A minibinder against a bacterial glycogen phosphorylase

Let's begin with the surface that the binder covered. It was a helical face of a bacterial glycogen/starch/alpha-glucan phosphorylase, with a hydrophobic middle and charged and polar side chains around the rim. Our binder was a helical miniprotein of 68 residues. Every structure and binding outcome you'll hear about came from computer prediction, and none was measured.

The target sequence: MESIKAHNKRKLARHLKEHQGVEINSNSIFDIQIKRLHEYKRQQMNALYVIHKYLDIKAGNIPARPITIFFGGKAAPAYTIAQDIIHLILCMSEVIANDPAVAPHLQVVMVENYNVTAASFLIP

The starting binder: PRENFFDRLARDPDDPDVRESLEALAESFEEAGIPLDEAVAMIRLAGEAVGNEEAAEIFVDFLRRRRQ

Here is the predicted structure of the unmutated complex.
């Protein structure tokens, strides 16, 4: 019987495939940025984190296990810079997916329609 | 098709909202303890990723002047 953590990771992977059409590696390390974020400057820190990880791998610092980074939440309509940061994160997701040196080690996923069900998968 | 922050920076670098955002982003690099040369590499990658490398160079120039 698999562990509770492994079971929840496969449930999240199935949810993302069914609802967003996104394939993830459920055996990767899940790095969940949604819950670490408090109010100010969180989107900037998210973008810096993704960009730093990408550059780190390009420099040869390969993680021991693949990492899947999850982002969620919506920018308030009045916060243009937060929308721009979300757009940058999505652009980086595509850059990562198209870079053969990085794609095996890193994936960035925006979780759509954040709700109680998605939060249940992400709360250990 | 939506104009992103880098596009607005290239179009109007003196816009008060653009300048406020530049200062906030520069503070994020400082708070994270990121050395200038690393921040420059990160900004250039961001510009490439969104398709506006010209704007990335404007941001790099801003950051260099701020760190003086």
């Amino acid at each position: 019987m698999e562990s509770i953590k492994a079971h929840n990771k496969r449930k999240l992977a199935r949810h993302l495939k069914e609802h967003q059409g996104v394939e993830i590696n459920s055996n990767s390390i899940f790095d969940i940025q949604i819950k670490r974020l408090h109010e100010y400057k969180r989107q900037q820190m998210n973008a810096l984190y993704v960009i730093h990880k990408y550059l780190d791998i390009k420099a040869g610092n390969i993680p021991a296990r693949p990492i899947t980074i999850f982002f969620g939440g919506k920018a308030a309509p009045a916060y243009t810079i937060a929308q721009d940061i979300i757009h940058l994160i999505l652009c980086m997701s595509e850059v990562i997916a198209n870079d053969p040196a990085v794609a095996p080690h890193l994936q960035v996923v925006m979780v759509e329609n954040y709700n109680v069900t998605a939060a249940s998968f992400l709360i250990p | 098709p939506r104009e992103n922050f880098f596009d607005r920076l290239a179009r109007d670098p003196d816009d008060p909202d653009v300048r406020e955002s530049l200062e906030a982003l520069a503070e994020s690099f400082e708070e994270a303890g990121i050395p200038l040369d690393e921040a420059v590499a990160m900004i250039r990658l961001a510009g490439e990723a969104v398709g506006n490398e010209e704007a990335a160079e404007i941001f790099v120039d801003f950051l260099r002047r701020r760190r003086q």

At the outset, the binder's third helix laid Met42, Leu45, Ala46 and Val50 across that middle, which included target Leu48, Ile51, Leu55, Leu88 and Met92. At the rim, binder Glu27 and Glu31 formed salt bridges with target Lys41, and binder Arg8 formed one with target Asp84. Each round tested a change on the current lead, the best design up to that point.

1. Relative to the starting design, p.Ala41Phe was predicted to bind far worse. Binder Ala41, in the third helix, had only grazed target Leu55. With phenylalanine there, the binder could not be placed with confidence. Perhaps the ring needed more room than the site offered. The starting design remained the lead.

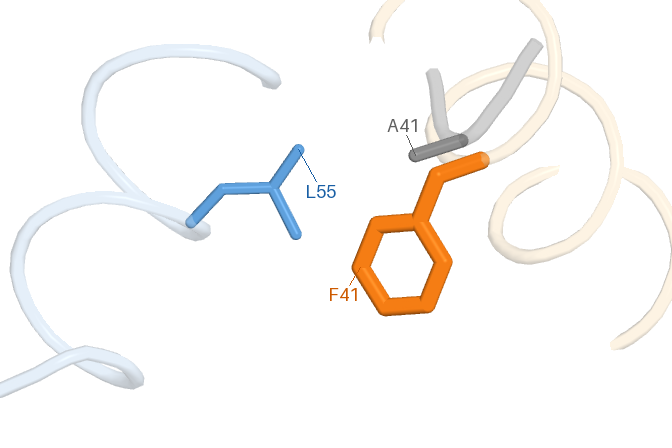
The change p.Ala41Phe beside target Leu55, with the old side chain in gray, the new one in orange and target residues in blue. The close-ups each come from a single predicted structure, whose polar contacts are dashed; the text goes by what most predictions agree on, which may be fewer bonds.

2. In the modelling, p.Arg2Tyr appeared to be about neutral. Binder Arg2, in the opening loop, had hydrogen-bonded to target Gln83. Tyrosine instead rested against target Gln83 and His87 and hydrogen-bonded to Asp84. Elsewhere, binder Asn4 picked up target His87 and binder Leu45 reached target Ile51, while binder Phe5 lost target Ile81. Gains and losses seemingly cancelled, and Arg2 stayed.

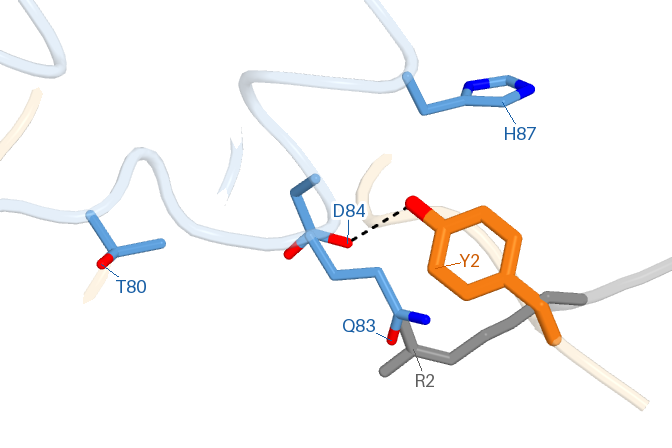
The change p.Arg2Tyr, with target Thr80, Gln83, Asp84 and His87.

3. Predicted affinity following p.Glu3Arg turned out lower. Binder Glu3, in the same loop, had only brushed target Asp84. You might have expected a positive charge to suit that acidic neighbor, but no reliable arrangement of the complex emerged, and the contacts didn't tell us why. The change was dropped.

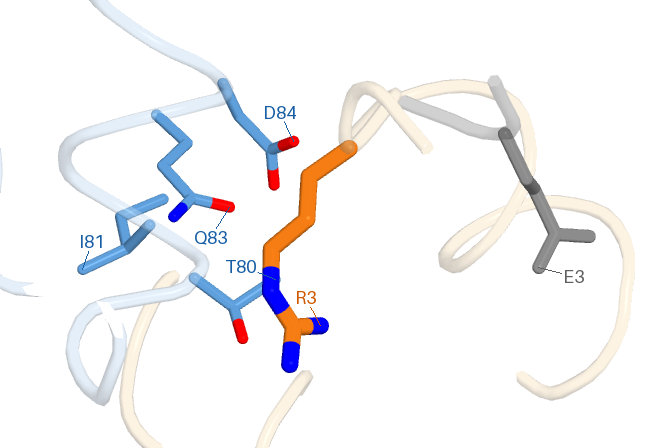
The p.Glu3Arg variant laid onto the earlier design's pose, with target Thr80, Ile81, Gln83 and Asp84.

4. Compared with the current lead, p.Ala41Tyr was expected to bind far worse. As with phenylalanine, alanine's light touch on target Leu55 gave way to an uncertain placement of the whole binder. Both aromatic rings had now fared alike, which suggested that their bulk was the trouble. Alanine stayed.

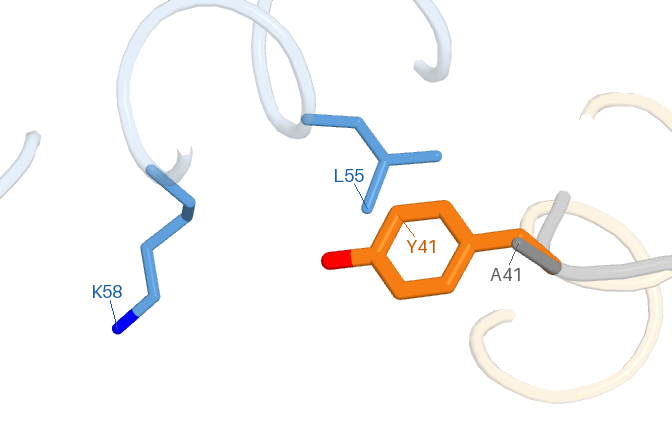
The p.Ala41Tyr variant laid onto the earlier design's pose, with target Leu55 and Lys58.

5. By the calculation, p.Met42Gly appeared to compromise binding severely. Binder Met42 had stretched from the third helix across target Leu48, Ile51, His52 and Leu55, and without it there was no convincing docked structure. Glycine has no side chain to cover that patch and also tends to loosen a helix, so either effect could have contributed. Methionine was retained.

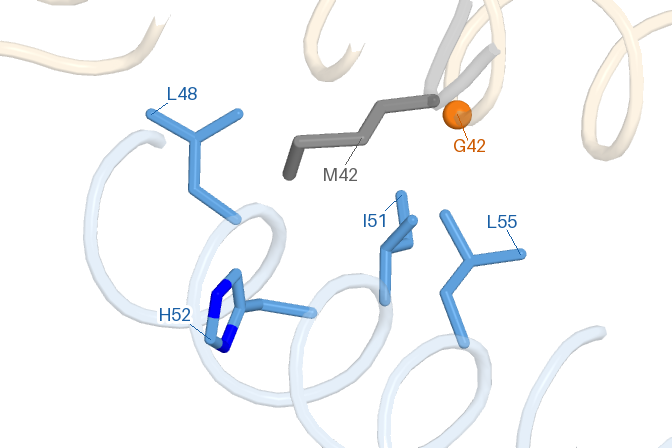
The p.Met42Gly variant laid onto the earlier design's pose, with target Leu48, Ile51, His52 and Leu55.

6. Computed affinity after p.Leu45Phe came out lower. Binder Leu45, in the third helix, had nestled against target Tyr54, Leu55 and Met92. Phenylalanine kept Tyr54 and Met92 and reached Ile51 and Val95, but let go of Leu55. Binder Asn4 gained target His87, yet binder Met42 lost target Leu48 and Leu55, and binder Phe5 lost target Ile81. The rigid ring may have fitted less comfortably than leucine, which stayed.

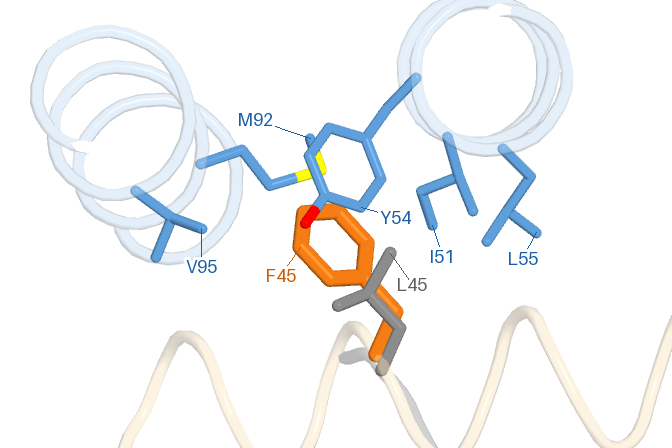
The change p.Leu45Phe, with target Ile51, Tyr54, Leu55, Met92 and Val95.

7. Against the current lead, p.Ala49Met was predicted to bind far worse. Binder Ala49, further along that helix, had sat just within reach of target Leu88, Cys91, Met92 and Val95. That might have looked like a pocket to fill, but methionine left the binding arrangement unresolved. My reading is that the space was too shallow for it. The lead kept alanine.

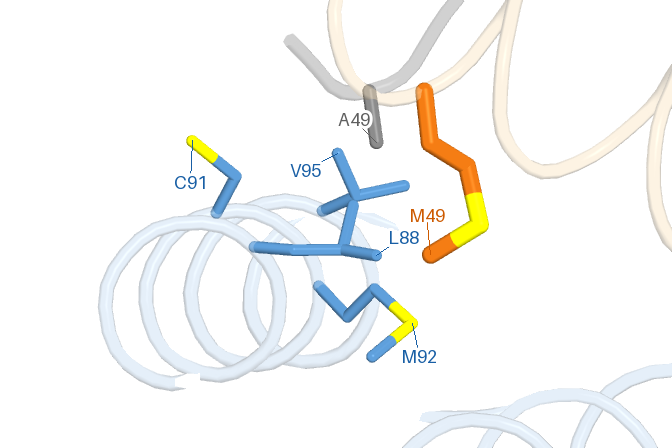
The change p.Ala49Met, with target Leu88, Cys91, Met92 and Val95.

8. In the prediction, p.Arg2Lys appeared to weaken binding. Lysine preserved the charge of binder Arg2, but where arginine had hydrogen-bonded to target Gln83, we now had no trustworthy model of the complex. Recall that uncharged tyrosine had been tolerated. Possibly a broad, flat group that could hydrogen-bond mattered more here than charge. Arginine stayed again.

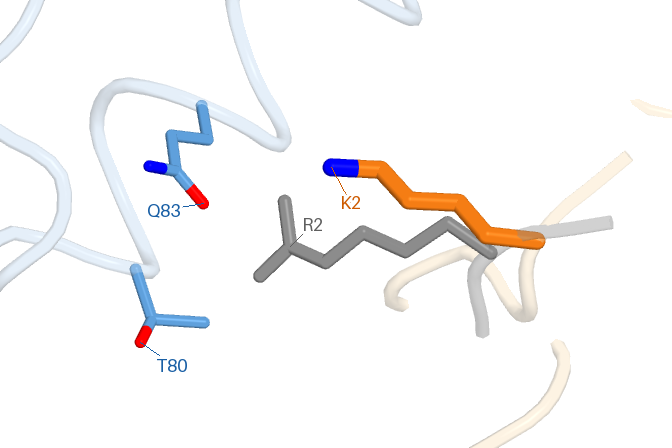
The change p.Arg2Lys, with target Thr80 and Gln83.

9. Modelled affinity following p.Ala41Pro turned out higher. Proline grazed target Leu55 just as binder Ala41 had, so the contacts didn't explain the gain. It is compact, unlike the rings tried here, and its constrained backbone may have altered how the third helix sat, though that is conjecture. This variant became the current lead.

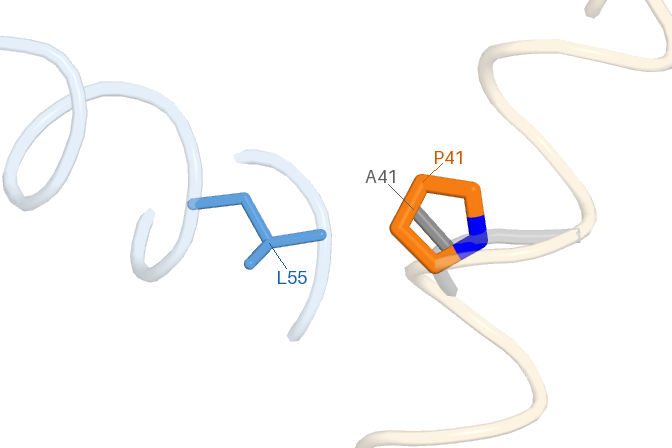
The change p.Ala41Pro, with target Leu55.

10. Relative to that lead, p.Asn4Pro was expected to bind about the same. Binder Asn4, in the opening loop, had lightly touched target Asp84 and His87, and proline kept only the touch on Asp84. So slight a contact with His87 was apparently dispensable. The change was not carried forward.

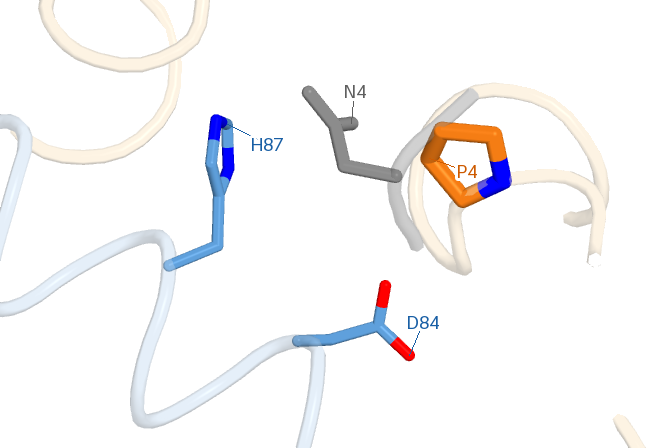
The change p.Asn4Pro, with target Asp84 and His87.

11. In the modelling, p.Leu45Phe, now alongside Pro41, appeared to compromise binding. The binder's ring again traded target Leu55 for Ile51 and Val95 while holding Tyr54 and Met92. This time no losses showed up elsewhere, which pointed to the local fit, perhaps the departure from Leu55, as the cost. Leucine remained.

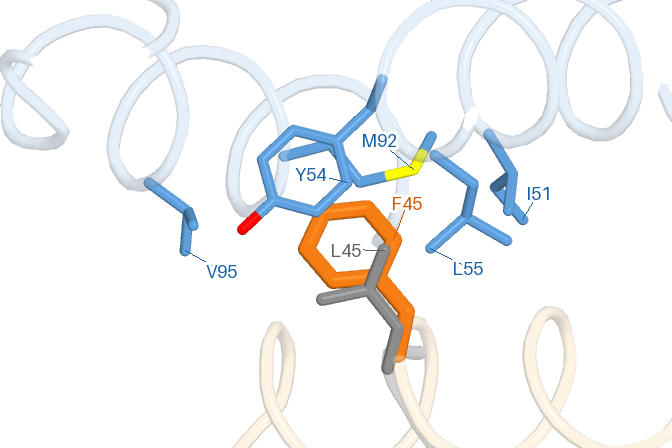
The change p.Leu45Phe, with target Ile51, Tyr54, Leu55, Met92 and Val95.

12. Predicted affinity after p.Glu38Ser came out far lower. Binder Glu38, in the third helix, had hydrogen-bonded to target His52 in the starting design, though in the current lead it only skimmed that residue. With serine, the binder found no well-defined position. So faint a contact hardly explained the drop, but glutamate's reach, charge or liking for helices may have mattered. It was kept.

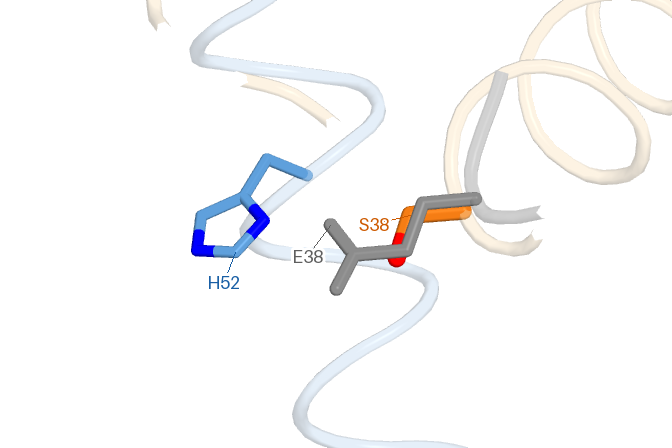
The change p.Glu38Ser, with target His52.

13. Compared with the current lead, p.Asn4Gly was predicted to bind worse. Glycine at this binder position lost the light contact with target His87 and kept the one with Asp84. Proline had done the same without penalty, so a likelier cause was glycine making the loop more flexible. Asparagine stayed.

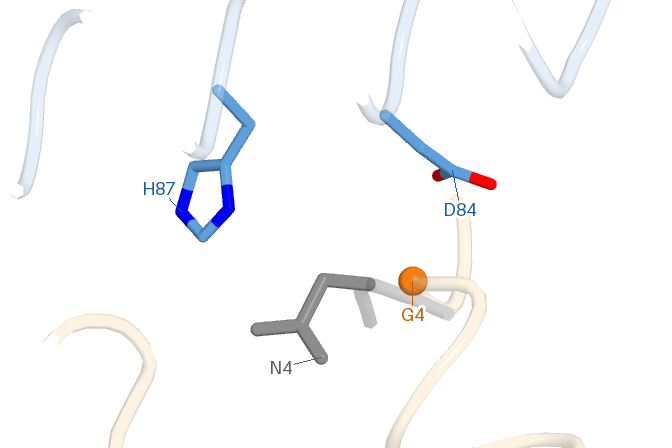
The change p.Asn4Gly, with target Asp84 and His87.

14. By the calculation, p.Ser28Ala appeared to damage binding badly. Binder Ser28, in the second helix, had hydrogen-bonded to target Gln44. Alanine lay against target Gln44 and Leu48 but had no hydroxyl to offer. That probably left the glutamine's amide short of a partner, and the new packing did not compensate. Serine was retained.

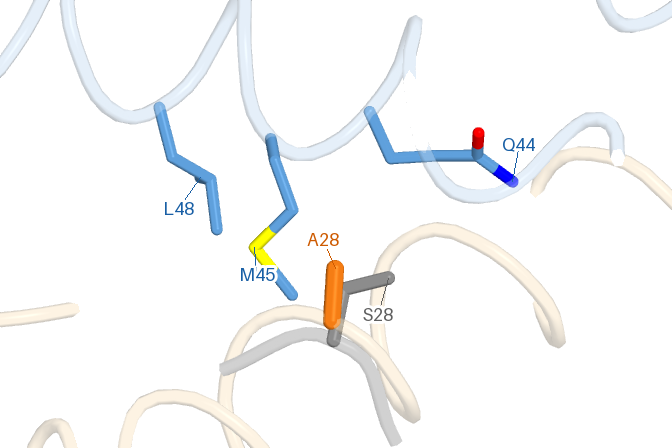
The change p.Ser28Ala, with target Gln44, Met45 and Leu48.

15. Computed affinity following p.Ala24Ser turned out higher. Binder Ala24, one helical turn before Ser28, had scarcely reached target Gln44. Serine hydrogen-bonded to it and also made a backbone hydrogen bond with target Lys41. Taken with the previous round, this suggested that Gln44 favored small polar partners at these positions. Ser24 joined Pro41 in the current lead.

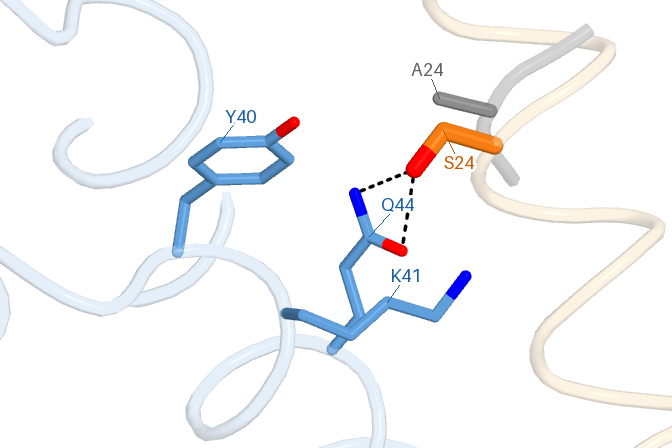
The change p.Ala24Ser, with target Tyr40, Lys41 and Gln44.

16. Relative to the current lead, p.Leu25Trp was expected to bind better. Binder Leu25, in the second helix, had leaned on target Gln44. Tryptophan kept that contact and spread over target Ala47, Leu48, Ile85 and Leu88, plausibly covering hydrophobic surface that leucine couldn't reach. Binder Asn4 and Ala32 settled against target His87 and Met45 respectively, and binder Glu38 regained its hydrogen bond to target His52. In exchange, binder Phe5 lost target Ile81 and its backbone hydrogen bond with target Asp84, and binder Glu31 lost its salt bridge to target Lys41. The change was kept.

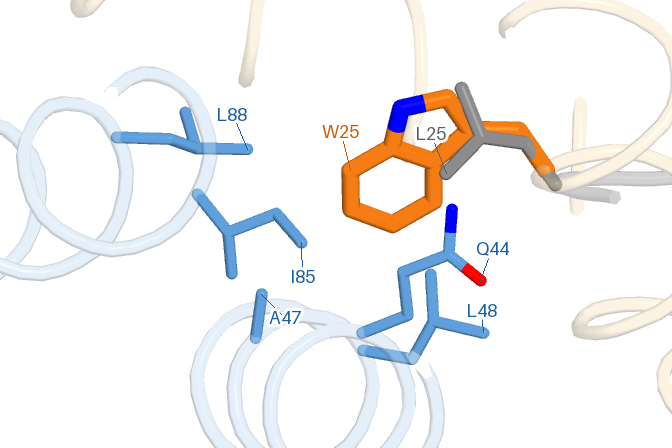
The change p.Leu25Trp, with target Gln44, Ala47, Leu48, Ile85 and Leu88.

That gave us the best design overall, carrying p.Ala24Ser, p.Leu25Trp and p.Ala41Pro. It was predicted to bind far better than the starting design, and its interface was modelled with confidence.

The final binder: PRENFFDRLARDPDDPDVRESLESWAESFEEAGIPLDEAVPMIRLAGEAVGNEEAAEIFVDFLRRRRQ

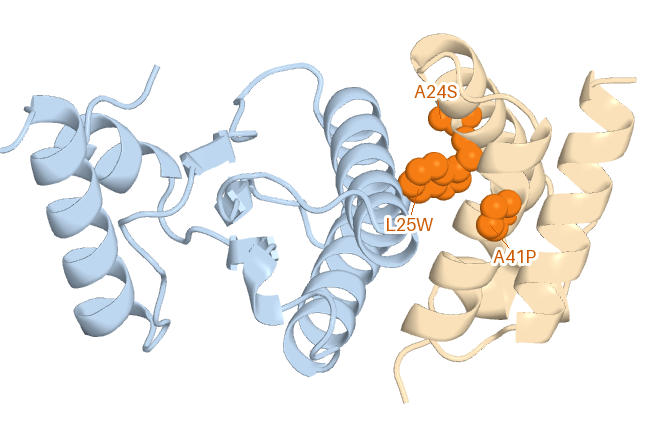
The whole final complex, with the target in pale blue, the binder in pale orange and the side chains that differ from the start as orange spheres.

So what did this target want from a binder? In the hydrophobic middle, the predictions favored a large aromatic at binder position 25, reaching toward target Leu48, Ile85 and Leu88. They favored methionine at 42 and leucine at 45 over the patch around target Leu55, and compact residues at 41 and 49, with proline preferred at 41. Binder Phe29, Ala46 and Val50 added packing, but were never varied.

At the rim, the predictions favored serines at binder positions 24 and 28, hydrogen-bonding to target Gln44 and Lys41, and glutamate at 38, facing target His52. The salt bridges from binder Glu27 to target Lys41 and from binder Arg8 to target Asp84 also persisted, though untested.

As for what to avoid, the predictions went against aromatic rings at binder positions 41 and 45, methionine at 49, and trimming back Ser28, Glu38 or Met42. In the opening loop, they tolerated tyrosine at 2 and proline at 4, but disfavored lysine at 2, arginine at 3 and glycine at 4.